How does a small protein hold on to a site that is part exposed β-strand, part greasy helix and part charged surface? Backbone groups need hydrogen-bond partners, nonpolar side chains need cover, and charges are costly to take out of water. That is the problem this Streptomyces protein of peptidase inhibitor family I36 poses for a 72-residue minibinder. Every structure and effect on binding described here comes from computation, not experiment.

Target sequence: MYRKAALRLALAFGLALTVSGVAQADAAAPTCRPGTACYFQWTERSGVTRTESNPDTYYCYQLYYDGAIAGFNGTDKRVYLYKDRDCQGGARAYVDPRVGWQDSNNVYYSFDFVP

Starting binder: GVKARAKLDEDEGVVIVMARYEQNGYTMLEIVDVPVSELEELAGRELSEDELEEVAREVVIEAIEEALEASQ

The two are predicted to dock like this:
Amino acid sequence: MYRKAALRLALAFGLALTVSGVAQADAAAPTCRPGTACYFQWTERSGVTRTESNPDTYYCYQLYYDGAIAGFNGTDKRVYLYKDRDCQGGARAYVDPRVGWQDSNNVYYSFDFVP
Amino acid sequence: GVKARAKLDEDEGVVIVMARYEQNGYTMLEIVDVPVSELEELAGRELSEDELEEVAREVVIEAIEEALEASQ
């Protein structure tokens, strides 16, 4: 019984259901190995798409200029997304392996990976 | 279908909903902030943490389902 509220909230989300265009389902290897295309991809507010190949676990990746608003976790690890730099303030969200993501409300300035 | 989980962020006054759905063979995750004030206005009363999370989850699921249907 929330259809009217759902429509109003969807409009407030700014049409959040448009796929950013970086999210791709890939039947490639489920495990990151040396020489394997295993990457975390993100799109920044400017529209620039960036990647981190074979990211280290338990290492905080930081974005110094712009921040991420969408992406694709093409790794075999869970990624945690932080609004603050230095992976501070607690992760606001996480993305499991092989999942695309987007957030039209927030910009993420750091992320780290956990096996 | 659309599946989601929700967590109240009292400091920011929102429920964070992470909703999964399938589109063109891809699994997608939508991360959405739902203001507590909007949920309590919808309900017409104050809501507990569990109620806030349940209502926010349901609202976001319905919004995504309607948007997916509209894209056909």

Each design makes swaps in the parent sequence, meaning the best binder so far.

What would you expect from the binder swaps I16N, Q23I and D33F?

Result: Expect much weaker binding, with no reliable placement on the target. In the parent, I16 rests against target R92, while D33 forms a salt bridge with that arginine and hydrogen-bonds to target N106. Phenylalanine's side chain can do neither, a plausible cost, though the swaps are not tested separately. The parent stays.

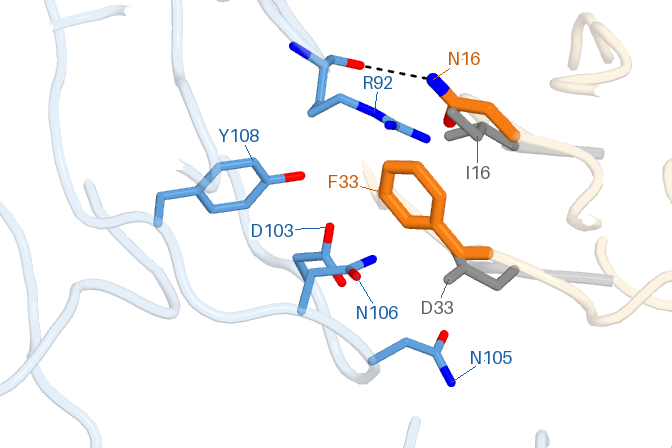
D33F and I16N near target R92, N105 and N106, with old side chains gray, new ones orange and target residues blue. Dashes in these pictures mark polar contacts in a single prediction; the text follows the consensus of the predictions, so the two can differ.

Do I16Y, M18Y and L29F disrupt association with the target?

Result: Yes, severely, in the prediction. The original side chains lie against the target's strands: I16 on R92, M18 on A93 and Y94, and L29 on V95 and W101. Three aromatic rings may overcrowd this surface, but no trustworthy complex emerges to confirm it. The swaps are dropped.

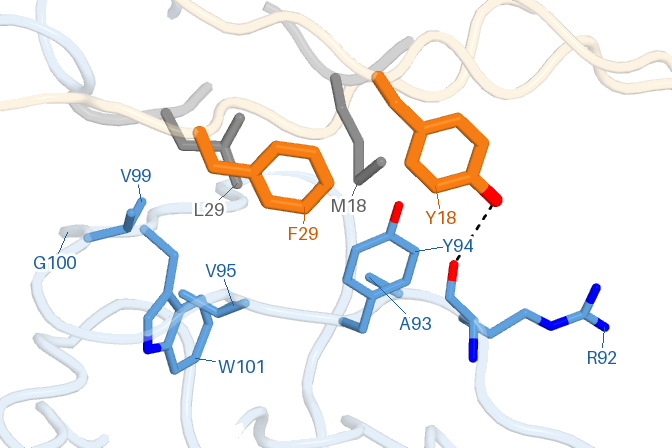
L29F and M18Y beside target A93, Y94, V95 and W101.

Would you expect R20E, L29F and V32K to loosen the binder's hold?

Result: Yes, the modelled hold loosens greatly, leaving no clear docking position. R20E puts an acid where arginine pairs with target D96, and V32K puts a charge where valine touches target F13. Either could hurt, as could the ring at binder position 29. The parent stays.

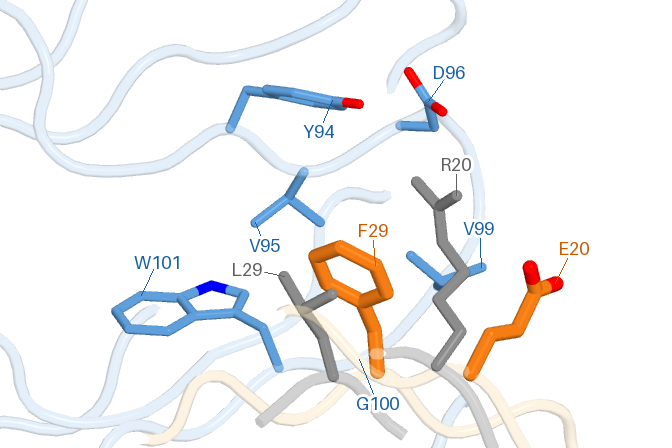
L29F and R20E beside target V95, D96 and W101.

Do Y26L, T27I and L29F weaken or strengthen binding?

Result: They sharply weaken predicted binding, yield no dependable complex and are discarded. Binder Y26 has no steady partner, but T27 and L29 pair backbone to backbone with the target strand carrying G100 and Q102. L29F recurs in three large losses, suggesting that its ring disturbs this pairing, although it never appears alone.

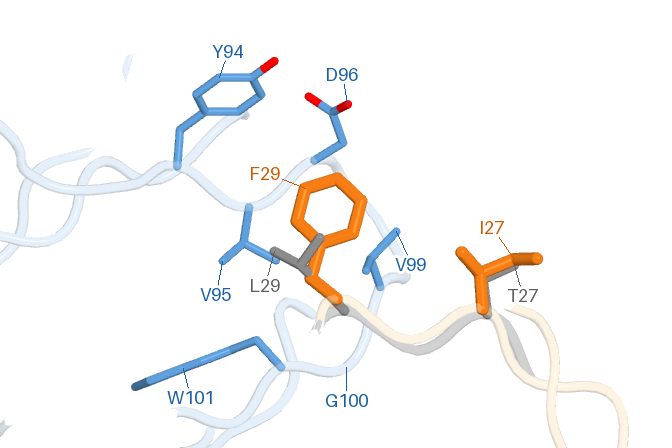
L29F and T27I beside target V99, G100 and W101.

What would you expect from L29Q, V32L and V59Y?

Result: Expect roughly unchanged binding, so the parent stays. Binder Q29 keeps the strand pairing, still touches target W101 and adds a hydrogen bond to the backbone of target Y94. The binder shifts, bringing L32 onto target L11 and Y59 onto target Y2 and L7, while other helix contacts come and go. A flexible polar side chain seems acceptable at position 29.

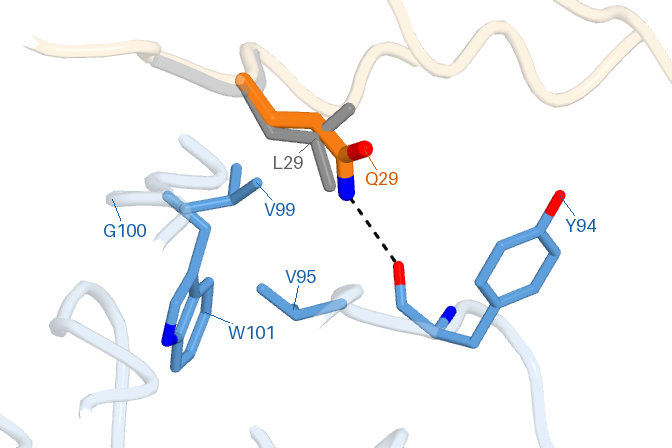
L29Q beside target Y94, V95 and W101.

Do M18Q, R20Q and Y26E disrupt association?

Result: No, predicted association improves, and this becomes the parent sequence. Binder Q18 keeps methionine's contact with target A93 and hydrogen-bonds to the backbone of target Y94, as binder R5 now does too. Q20 gives up the salt bridge to target D96, and E26 only grazes target A23. Satisfying backbone groups may outweigh the lost charge pair, though no single swap can claim the gain.

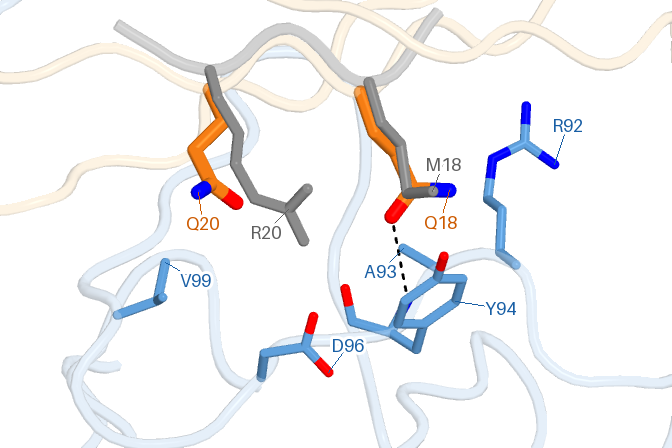
M18Q and R20Q beside target A93, Y94, D96 and V99.

Would you expect M28V, E30R and D33E to loosen the hold?

Result: Yes, drastically in the model, which finds no convincing arrangement. M28V shortens a side chain lying on target A23 and G100, E30R reverses a charge beside target Q102, and D33E lengthens the acid fitted among target R92, N105 and N106. Reach may matter there as much as charge. The parent stays.

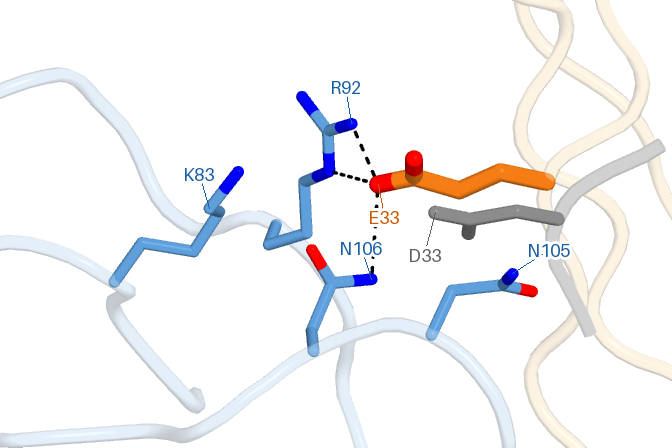
D33E among target K83, R92, N105 and N106.

Do I16V, E30D and I64L weaken or strengthen binding?

Result: They strengthen predicted binding, and all three are carried forward. Binder V16 still rests on target R92, D30 keeps the hydrogen bond to target Q102, and L64 gains a nonpolar contact with target L17. Shorter side chains apparently suffice on the strands. Other contacts vanish, including binder E66's salt bridge to target R3, so the gain is only partly explained.

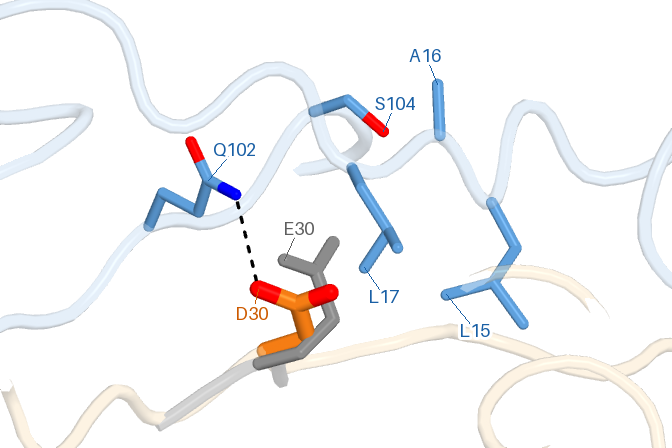
E30D beside target L15, L17 and Q102.

What would you expect from V16D, P35I and E38F?

Result: Expect far weaker binding and no settled geometry. Binder P35 and E38 both lie against target F13, with E38 also on target L9, and bulkier replacements may crowd that helix. V16D could in principle attract target R92, but it removes nonpolar packing there. None is kept.

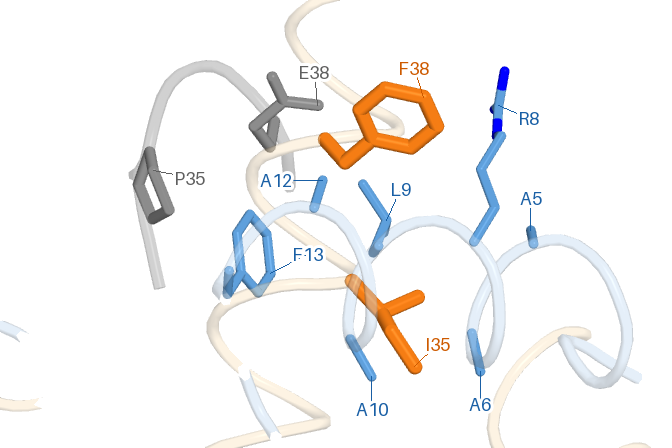
E38F and P35I, overlaid on the parent's pose, near target R8, L9 and F13.

Do Y21I, L42I and A63M disrupt association?

Result: Yes, computed association weakens, and the parent stays. Binder position 21 loses target L17, and I42 keeps target A5 but loses Y2 and L9. M63 reaches target L9, yet the binder shifts and its T27 loses the backbone bond to target G100. Repacking around the helices may strain the strand pairing.

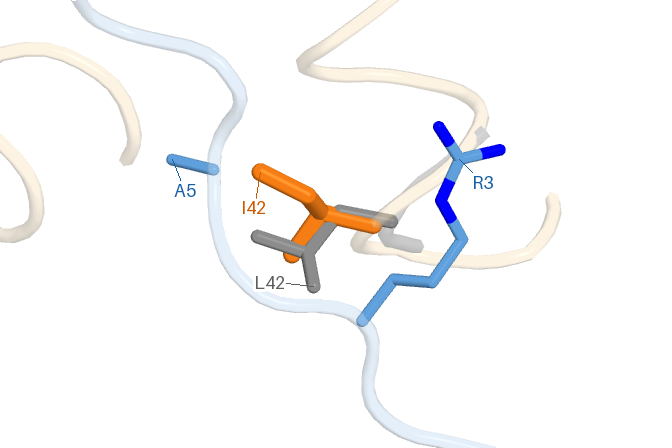
L42I near target R3 and A5, with the old binder overlaid on the new pose.

Would you expect D9E, Q23F and R57K to loosen the hold?

Result: No, the predicted hold tightens, making this the parent sequence. The contacts do not explain why. Binder E9 loses aspartate's salt bridge to target R92, F23 only brushes target V19, and position 57 has no steady target contact before or after.

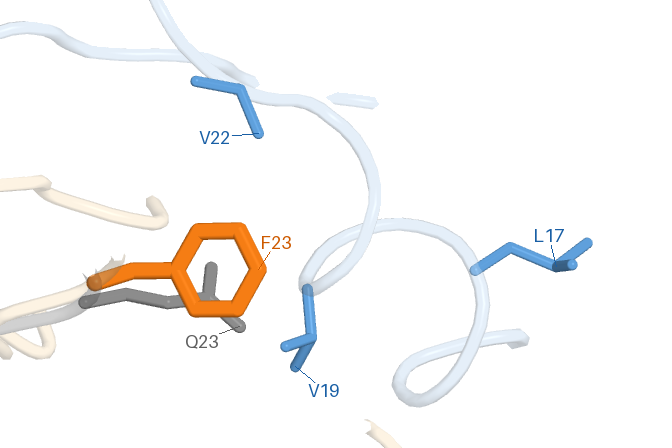
Q23F near target L17, V19 and V22.

Do Y21L, D30E and L68W weaken or strengthen binding?

Result: They weaken modelled binding and are dropped. Binder E30 keeps the hydrogen bond to target Q102 but loses aspartate's bond to target T18. L21 gives up tyrosine's faint contacts nearby, and W68, like leucine, merely skims target V19. The losses around T18 may be responsible.

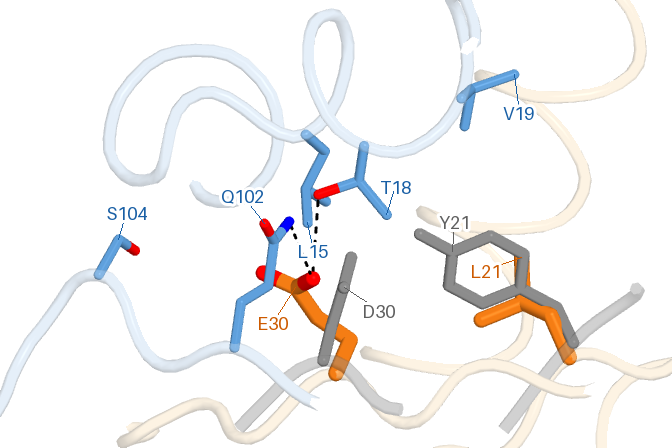
D30E and Y21L near target T18, V19 and Q102.

What would you expect from F23W, L29I and V59I?

Result: Expect much weaker binding, so the parent stays. Binder W23 and I59 keep their predecessors' partners. I29 retains the backbone pairing but trades target W101 for V99. Binder R5 also loses its bond to the backbone of target Y94, and binder L42 loses target Y2. Branching close to the backbone may suit position 29 poorly, since leucine and glutamine both reach W101.

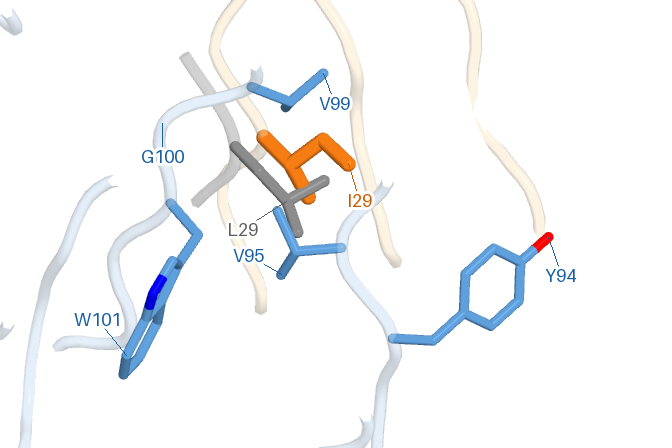
L29I beside target Y94, V99 and W101.

Do D30E, E41G and E58V disrupt association?

Result: No, predicted association is about the same, and the parent stays. Binder E30 again loses the bond to target T18, but touches target F13. G41 makes no steady contact, and V58 eases off target Y2 as binder V59 picks it up. D30E can thus be tolerated, which casts doubt on it as the sole cause of the earlier loss.

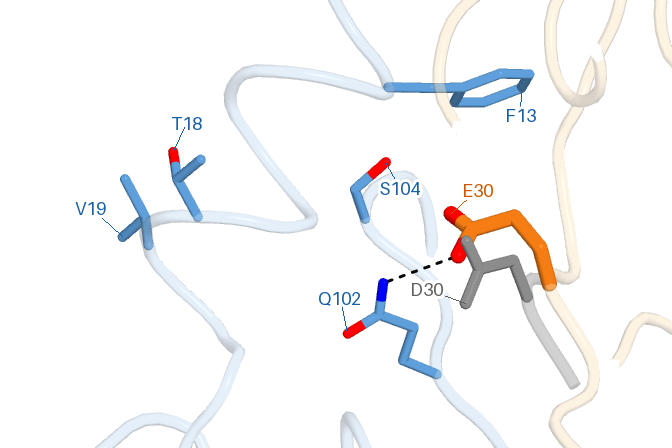
D30E beside target F13, T18 and Q102.

Would you expect E26K, V32T and E62K to loosen the hold?

Result: No, the computed hold is essentially unchanged. Binder positions 26 and 62 hardly engage the target, which may be why reversing their charges matters little. T32 exchanges packing against target L15 for a hydrogen bond to target N105, apparently an even trade. The swaps are not kept.

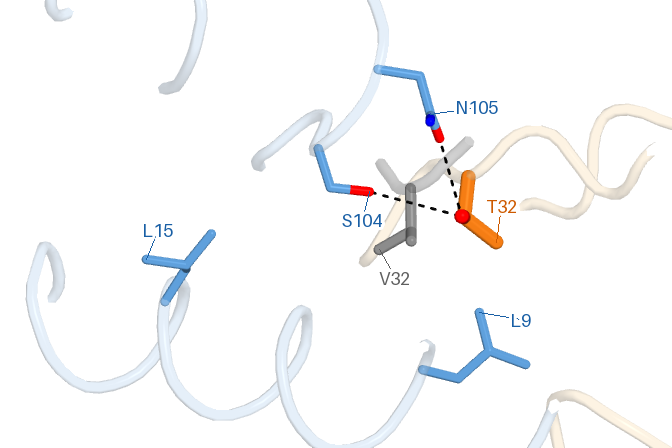
V32T near target L15, S104 and N105.

Do E9D, T27V and E62I weaken or strengthen binding?

Result: Neither; predicted binding is about level, and the parent stays. Binder D9 restores the salt bridge to target R92, V27 preserves threonine's contacts with target V99 and G100, and I62 settles against target Y2, R3 and A6. Added contacts need not add up to a better design.

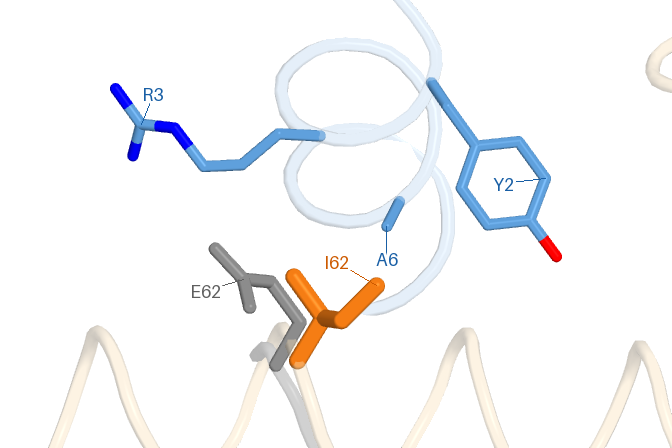
E62I beside target Y2, R3 and A6.

What would you expect from E12D, V32T and E62K?

Result: Expect little change in binding. The binder's shorter D12 keeps the salt bridge to target R92 but loses target K83. T32 again bonds to target N105, K62 has no steady partner, and a shift brings binder Y21 and L64 onto target F13, perhaps compensating. The parent stays.

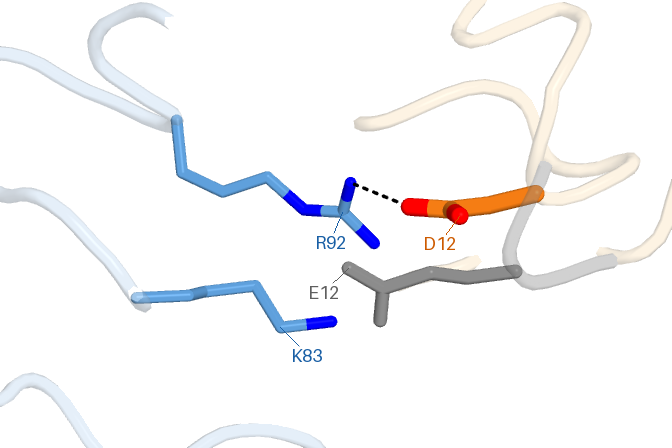
E12D beside target K83 and R92.

Do D30Q, I31K and A63I disrupt association?

Result: Yes, predicted association suffers badly, with no credible bound structure. Binder I31 sits in the paired strand against target A93 and D103. Lysine might seem a match for that acid, but partly burying its charge could cost more than it returns. D30Q also alters the partner of target T18 and Q102, and A63I adds bulk by the target's helices, so the cause is uncertain. The parent stays.

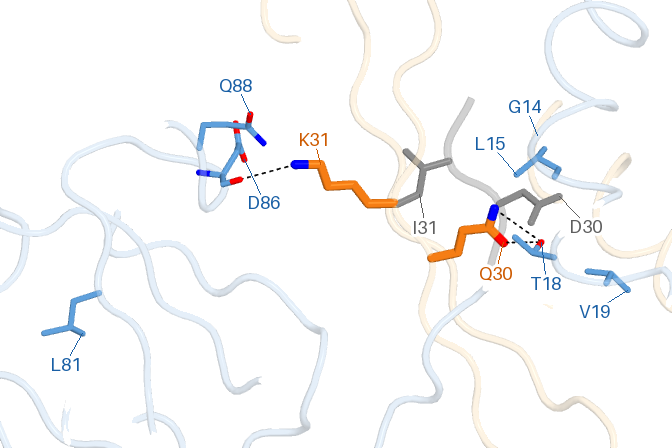
I31K and D30Q with target L15, T18, L81 and D86.

The best design carries D9E, I16V, M18Q, R20Q, Q23F, Y26E, E30D, R57K and I64L, and is predicted to bind far better than the starting binder.

Final sequence: GVKARAKLEEDEGVVVVQAQYEFNGETMLDIVDVPVSELEELAGRELSEDELEEVAKEVVIEALEEALEASQ

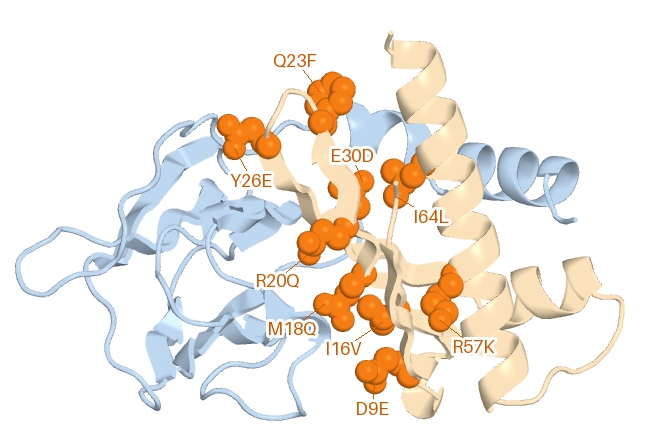
The final complex, with the target pale blue, the binder pale orange and side chains that differ from the start as orange spheres.

What does this target want from a binder?

The predictions favor a binder strand whose positions 27, 29 and 31 pair with the backbone of target G100 and Q102. They favor threonine or valine at 27, isoleucine at 31, and leucine at 29 against target W101, with glutamine tolerated there. Alongside, binder Q18 and R5 hydrogen-bond to the backbone of target Y94, and an acid at 30, aspartate in the best design, bonds to target Q102.

Around target R92, they favor valine or isoleucine at binder position 16, an acid at 12 and aspartate at 33. The target's helical region and nearby Y2 are covered mostly by nonpolar binder residues, V32, P35, L42, V55 and V59, while binder E38 and E66 pair with target R8 and R3. Binder positions 26 and 62 appear permissive, and 32 accepts leucine or threonine.

The predictions argue against phenylalanine or isoleucine at 29, lysine at 31 or 32, polar or aromatic residues at 16, and replacing D33 or Y21. Because every swap comes with others, each of these warnings is an inference.